The target was a DUF7344 domain-containing protein from Natrialbaceae.

Target sequence: MTDDGDGRDGPDCSPSPDGDRQARIDELLAALADVRRRYVLYYLRNEHQASLTETARQVAAWDCDRSPSAVRDETLEGVEIELYHVHLPMLEEADVLEYDERSEQLVFRDPPSLVECCLDQCLDGDLEE

Starting nanobody, numbered sequentially along the chain: QVQLQESGGGLVQAGDSLRLSCTTSGSLSSFNALGWFRQAPGEEREFGASISRSGETYYADSVKGRFTISRDNAKNTVYLQMNSLKAEDTAVYYCAAYRRSGGSGGRLFAYWGQGTQVTVSS

Predicted structure:
């Protein structure tokens, strides 16, 4: 029998203000838990701003181990669709980039140090020489 | 005016297979890509799979290996074969067709169907 509704006046079990901080960390790590989201961030960290299509081309190039000029249009279109519907919403919610629908530009937002450190640690393993 | 109509949804048990169809009012070859998305109650719409004009496919990790997207240009129909269904696959499944506006530098934008319900009971 698990009855805990006996009217005790003990402290509220609501999350502390630090619970919001922990949720923020989970959000940032979830944003980084995908190689294509990390590729977007590597690219924008260097470029500061780029179109969705330009970003998708570089991501596709890294995925296929090819130069951006060698990326086929159909591969590019598939990556564009995935970025727009899956990855950009997560990255925007994590506040590490901004997507302007009107100009179709992605703008890098200086991320928290947690994200910077993670990107720095993952870079060599993600982008083989 | 582009119209997309999904069909084939229904109630199945975990482990079952199900095939969704999406018929377009226009030629499939007029679109740059076609896709399947899904939306569980209270969730945002989730990418499932896409297929290019030439048949190149992409899959979300959550469905890779279990779902197969395909197209039949003669029937103006795109399919989603769903195998080894799980309770977490319960969602409204949406068909999408993509067209790039303007020239090669234009935006890809999607036309959406109304959706078909898939319910997987344990």
């Amino acid at each position: 029998m698990t009855d805990d509704g006996d009217g005790r006046d003990g402290p509220d079990c609501s999350p502390s203000p630090d619970g919001d901080r922990q949720a923020r960390i989970d959000e940032l790590l979830a944003a980084l838990a995908d190689v294509r989201r990390r590729y977007v961030l590597y690219y924008l960290r260097n470029e500061h701003q780029a179109s969705l299509t330009e970003t998708a081309r570089q991501v596709a190039a890294w995925d296929c181990d090819r130069s951006p000029s060698a990326v086929r249009d159909e591969t590019l279109e598939g990556v564009e669709i995935e970025l727009y519907h899956v990855h950009l919403p997560m990255l925007e919610e994590a506040d590490v980039l901004e997507y302007d629908e009107r100009s179709e530009q992605l703008v890098f937002r200086d991320p928290p140090s947690l994200v910077e450190c993670c990107l720095d640690q993952c870079l060599d393993g993600d982008l083989e020489e | 005016q582009v119209q997309l109509q999904e069909s084939g949804g229904g109630l199945v048990q975990a482990g079952d297979s199900l095939r969704l169809s999406c018929t377009t009012s226009g030629s499939l070859s007029s679109f740059n890509a076609l896709g399947w998305f899904r939306q569980a109650p209270g969730e945002e719409r989730e990418f499932g799979a896409s297929i290019s004009r030439s048949g190149e496919t992409y899959y979300a990790d959550s469905v890779k290996g279990r779902f197969t997207i395909s197209r039949d240009n003669a029937k103006n129909t795109v399919y989603l074969q769903m195998n080894s269904l799980k309770a977490e696959d319960t969602a409204v499944y949406y068909c999408a067709a993509y067209r790039r506006s303007g020239g090669s530098g234009g935006r890809l934008f999607a036309y959406w169907g109304q959706g078909t319900q898939v319910t997987v009971s344990s």

All structures and outcomes here were computed predictions, not measurements.

## Step 1: S54Y

The first replacement put tyrosine at the nanobody's Ser54, a CDR2 residue whose backbone and side chain hydrogen-bonded to target Glu74. The variant's engagement with the target likely faded, so the starting design remained the template, the best design so far. No reliable bound structure emerged, but a large ring may have been hard to fit so close to Glu74.

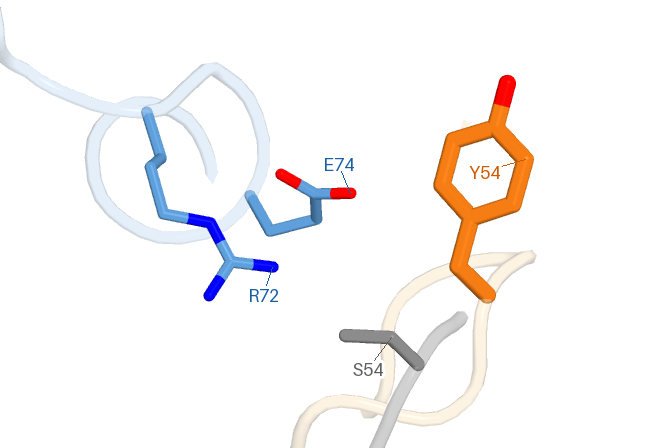
S54Y near target Arg72 and Glu74, with the old side chain gray, the new one orange and target residues blue. Dashes in these pictures mark polar contacts in a single prediction; only those that persist from model to model count as bonds in the text.

## Step 2: Y58E+F109Y

Tyr58 in CDR2 rested against target Gly78, while Phe109 in CDR3 had no consistent partner. With Y58E+F109Y in place, the nanobody was predicted to bind worse, and both were dropped. The complex could not be modelled with confidence. Trading a ring for a carboxylate beside an acidic helix was a plausible cause, although neither replacement was tested alone.

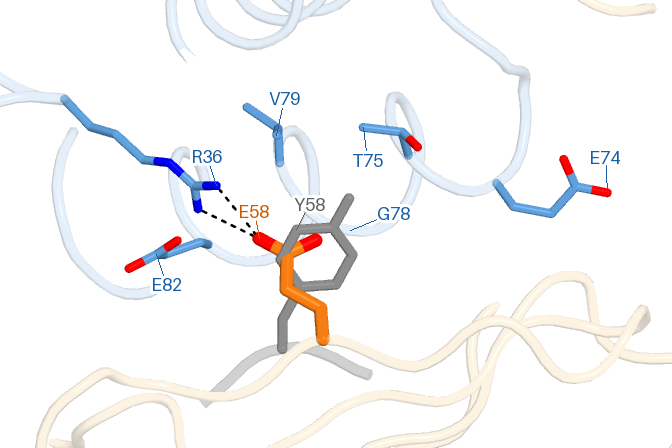
Y58E beside target Gly78, Val79 and Glu82.

## Step 3: S50K+S54N

This step changed two CDR2 serines: Ser50, which only grazed target Gly78, and Ser54, the partner of target Glu74. The modelled interaction was weakened, and the template stayed as it was. The variant's placement was too uncertain to read contacts from. Both new side chains were larger, so crowding at either site was possible.

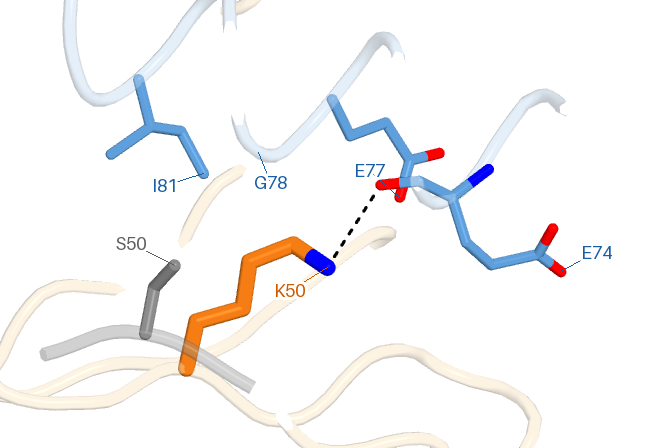
S50K near target Glu74, Glu77, Gly78 and Ile81.

## Step 4: Y58W+Y98F

Tyr58 lay against target Gly78. Tyr98 in CDR3 touched target Ile81 and His85 and also hydrogen-bonded to the histidine. Predicted affinity following Y58W+Y98F turned out much higher, and this variant became the template.

Trp58 still covered Gly78, while Phe98 kept Ile81 but lost the His85 contacts. Glycine leaves an open patch on a helix, which a broad indole may cover well, and phenylalanine has no hydroxyl to bury beside an isoleucine. Still, the contacts did not explain so large a gain, and this step could not divide the credit.

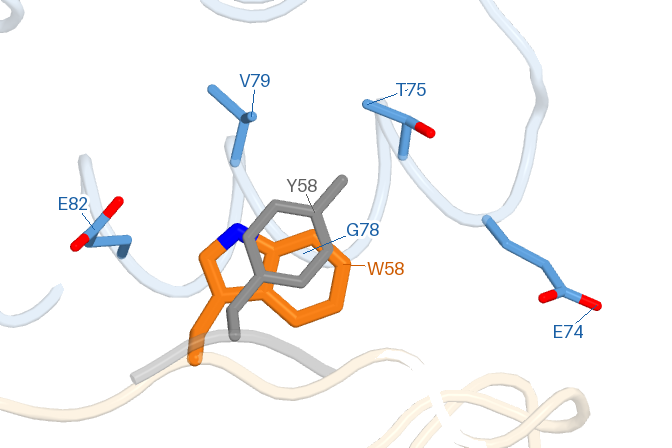
Y58W beside target Thr75, Gly78, Val79 and Glu82.

## Step 5: W58D+Y59F

Trp58 sat over target Gly78, and its neighbour Tyr59 made no lasting contact. Once it carried W58D+Y59F, the nanobody was expected to bind far more loosely, and the pair was discarded. There was no trustworthy pose to inspect. Aspartate would remove the ring and bring negative charge toward target Glu82, though Y59F could also have contributed.

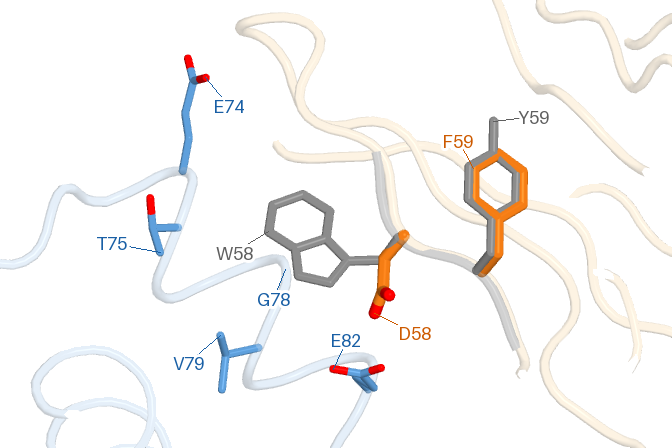
W58D+Y59F laid onto the earlier design's pose, near target Gly78, Val79 and Glu82.

## Step 6: F98V+R100N

In CDR3, Phe98 leaned on target Ile81 and Arg100 formed a salt bridge with target Glu80. The computed effect of F98V+R100N on binding was strongly detrimental, so neither was kept. No dependable complex was obtained. Valine may have been too short to reach Ile81, and neutral asparagine could not supply a salt bridge, so either loss might have mattered.

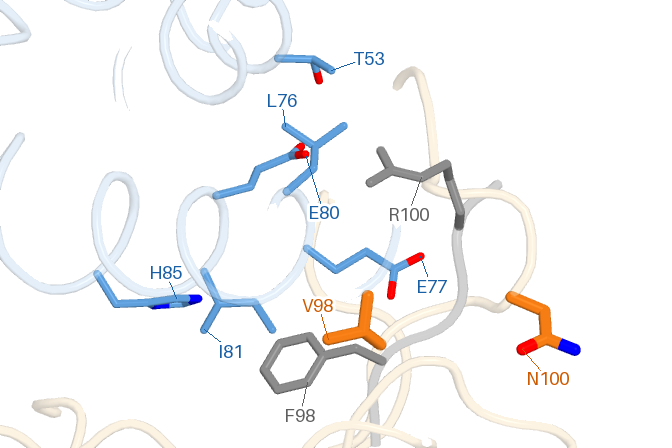
F98V+R100N laid onto the earlier design's pose, near target Glu77, Glu80, Ile81 and His85.

## Step 7: T57P+G105S

Neither Thr57 in CDR2 nor Gly105 in CDR3 touched the target consistently. The T57P+G105S variant's engagement was predicted to intensify, and it became the template.

Pro57 still had no regular partner and Ser105 only brushed target Glu104, but the nanobody shifted. Its Phe37, Phe47 and Glu56 gained packing against target Val86, Glu82 and Glu74, respectively. Its Asn32 left target Glu77, and Phe47 left target Ile81. Both replacements restrict backbone freedom, so one or both may have acted through loop shape.

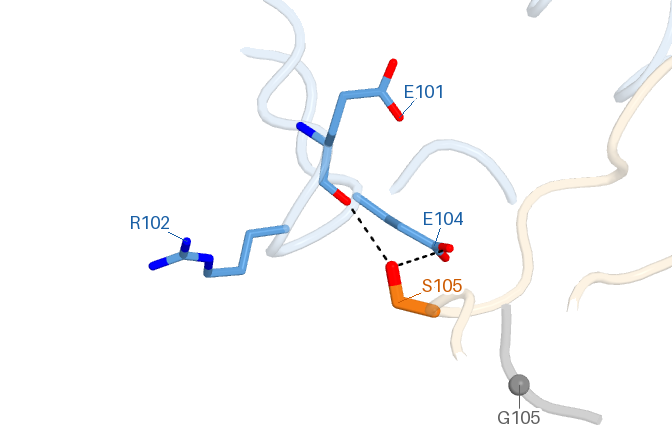
G105S near target Glu101, Arg102 and Glu104, with the old binder laid onto the new pose.

## Step 8: Y59N

In the new template, Tyr59 made a backbone hydrogen bond with target Arg36. With Y59N in place, the nanobody was predicted to bind far worse, so tyrosine stayed.

Asn59 held no stable contact. Binder Trp58 lost target Asp63 and picked up Glu82, Phe37 lost target Val86, and Asn32 returned to target Glu77. Because the missing bond involved the backbone, the tyrosine ring probably helped indirectly, by holding this stretch of CDR2 in position.

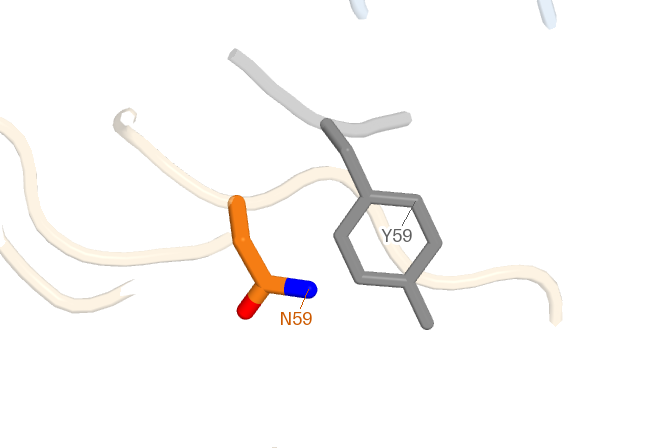
Y59N, with no target residue close enough to be drawn.

## Step 9: S54G

This replacement removed the side chain of Ser54, which hydrogen-bonded to target Glu74. The modelled interaction was essentially preserved, and the template kept its serine. Gly54 bonded to Glu74 through the backbone instead. Together with the tyrosine and asparagine variants, this suggested that small size mattered more here than the hydroxyl.

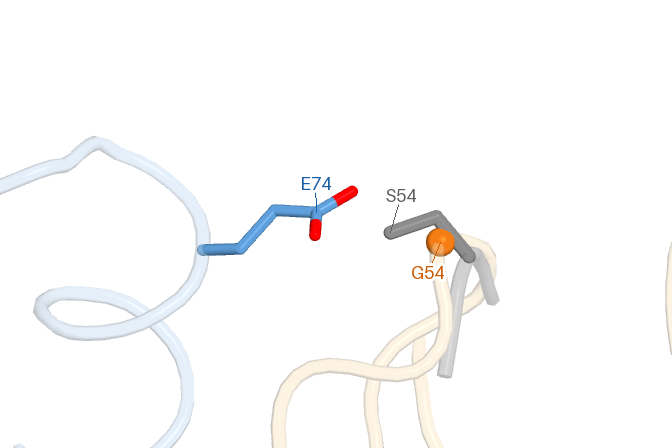
S54G beside target Glu74.

## Step 10: E56D+F98Y

Glu56 formed a salt bridge with target Arg72 and lay against Glu74 despite their like charges. Phe98 touched target Ile81 and His85. Computed affinity following E56D+F98Y turned out much lower, and the pair was set aside.

The shorter Asp56 kept the salt bridge and the nearby like charge but lost the packing. Tyr98 added a hydrogen bond to His85, while binder Trp58 lost target Asp63 and Cys64, and Phe37 lost target Val86. Either replacement could have disturbed the wider fit.

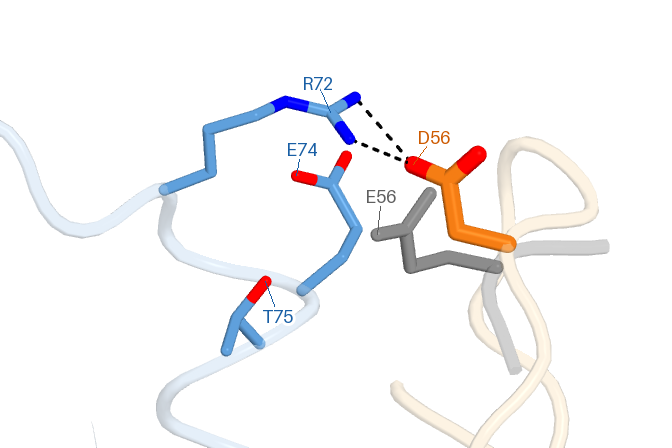
E56D near target Arg72, Glu74 and Thr75.

## Step 11: E56I

Glu56, positioned by target Arg72 and Glu74, next became isoleucine. With this replacement, the nanobody was expected to bind about as before, and the template was unchanged. Ile56 rested against Glu74 without the Arg72 salt bridge. Losing an attraction and a repulsion together may have roughly cancelled out.

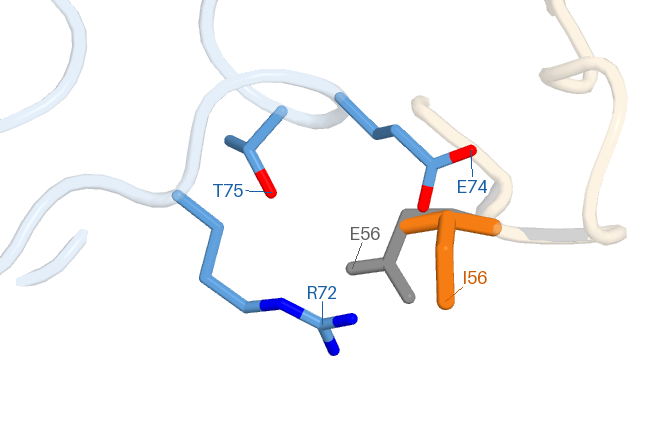
E56I near target Arg72, Glu74 and Thr75.

## Step 12: R107V

Arg107 in CDR3 lay against target Tyr84 and hydrogen-bonded to it. It also made a salt bridge with target Glu101 and a backbone hydrogen bond with Glu104. The predicted effect of R107V on binding was favorable, and the variant became the template.

Val107 gave up those polar bonds and simply nestled against Tyr84 and Glu104. A compact hydrophobic group may have fitted there without the cost of ordering and desolvating a long, charged side chain.

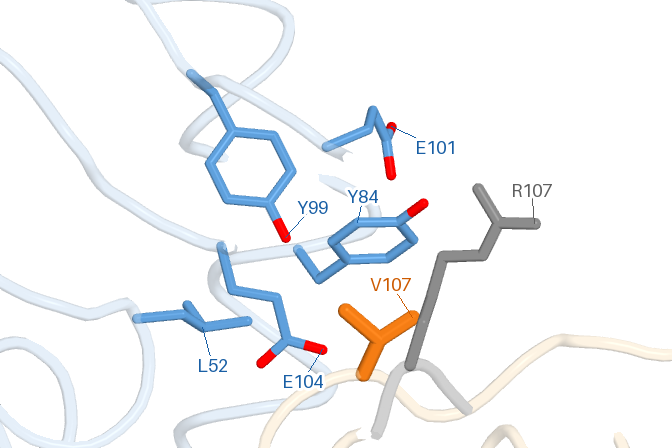
R107V among target Leu52, Tyr84, Tyr99, Glu101 and Glu104.

## Step 13: F98Y

Phe98, in contact with target Ile81 and His85, now regained its hydroxyl as the only change. The variant's predicted engagement faded sharply, so phenylalanine stayed.

Tyr98 kept Ile81 but hydrogen-bonded to His85 instead of packing against it. Framework residues Phe37, Glu44 and Phe47 lost target Val86, Met90 and Glu82, respectively. Accommodating the hydroxyl seemingly cost packing elsewhere, which suggested that position 98 had also contributed in steps 4 and 10.

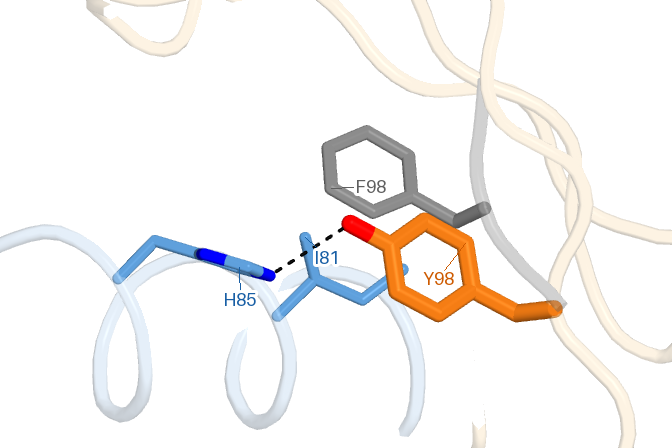
F98Y beside target Ile81 and His85.

## Step 14: W58A+V107R

Trp58 by now touched target Arg36, Asp63, Cys64, Thr75, Gly78 and Val79 and hydrogen-bonded to Glu82. Val107 sat against target Tyr84 and Glu104. With W58A+V107R in place, modelled binding was far worse, and both were rejected.

Ala58 had no lasting contact, and neighbouring Tyr59 lost its bond to Arg36. Arg107 reached target Leu52 and formed a salt bridge with Glu104. Step 12 had already favored valine over arginine, but emptying the tryptophan's site probably added to the loss.

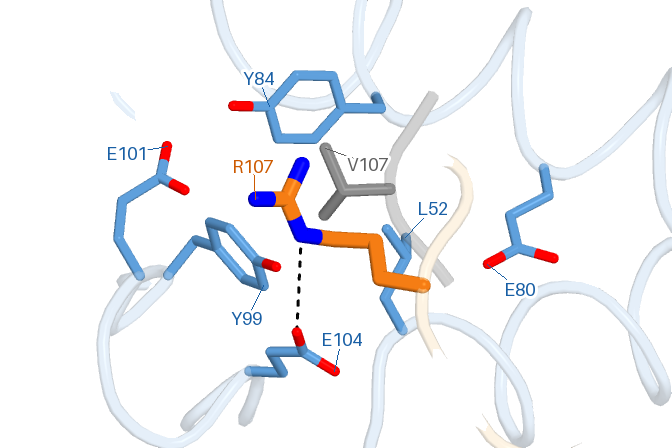
V107R near target Leu52, Tyr84, Glu101 and Glu104.

## Step 15: W58K+G106L

Trp58 had the same broad contacts, and Gly106 in CDR3 made a backbone hydrogen bond with target Glu104. Once it carried W58K+G106L, the nanobody was expected to bind much more loosely, and the template stood.

Lys58 touched target Gly78 and Val79 and formed a salt bridge with Glu82, but missed Arg36, Asp63, Cys64 and Thr75. Leu106 lay against Glu104 without the backbone bond. A charge pair apparently could not stand in for the indole's surface, although G106L may have shared the blame.

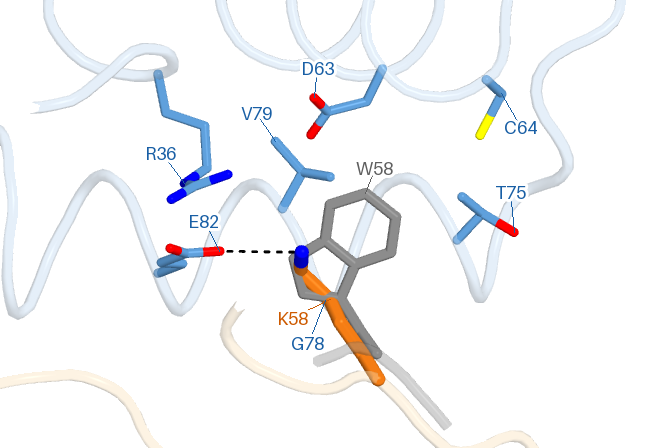
W58K among target Arg36, Asp63, Cys64, Gly78, Val79 and Glu82.

## What the predictions favored

The best design came from step 12. It carried T57P+Y58W+Y98F+G105S+R107V, had a confidently modelled interface, and was predicted to bind far better than the start.

Final sequence: QVQLQESGGGLVQAGDSLRLSCTTSGSLSSFNALGWFRQAPGEEREFGASISRSGEPWYADSVKGRFTISRDNAKNTVYLQMNSLKAEDTAVYYCAAFRRSGGSSGVLFAYWGQGTQVTVSS

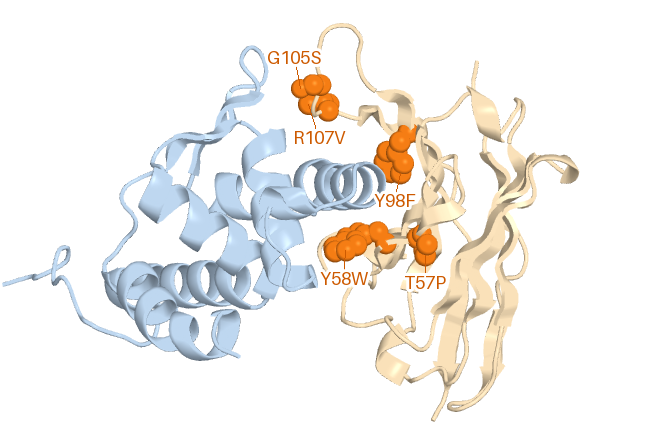
The final complex, with the target pale blue, the binder pale orange and side chains that differ from the start as orange spheres.

Although the target surface was acidic, the predictions favored close packing over extra polar bonds. They preferred tryptophan at binder position 58, over target Gly78, and phenylalanine at 98, against target Ile81 and His85. At 107 they preferred compact valine, beside target Tyr84. Tyr59 and the Pro57 and Ser105 pair appeared to support that fit, alongside framework packing from Phe37 and Phe47 and salt bridges from Arg100 to target Glu77 and Glu80.

Position 54 accepted serine or glycine, and position 56 glutamate or isoleucine. The predictions argued against bulk at 54, asparagine at 59 and tyrosine at 98. Every variant with a small or charged residue at 58 also fared worse, though each carried a second replacement.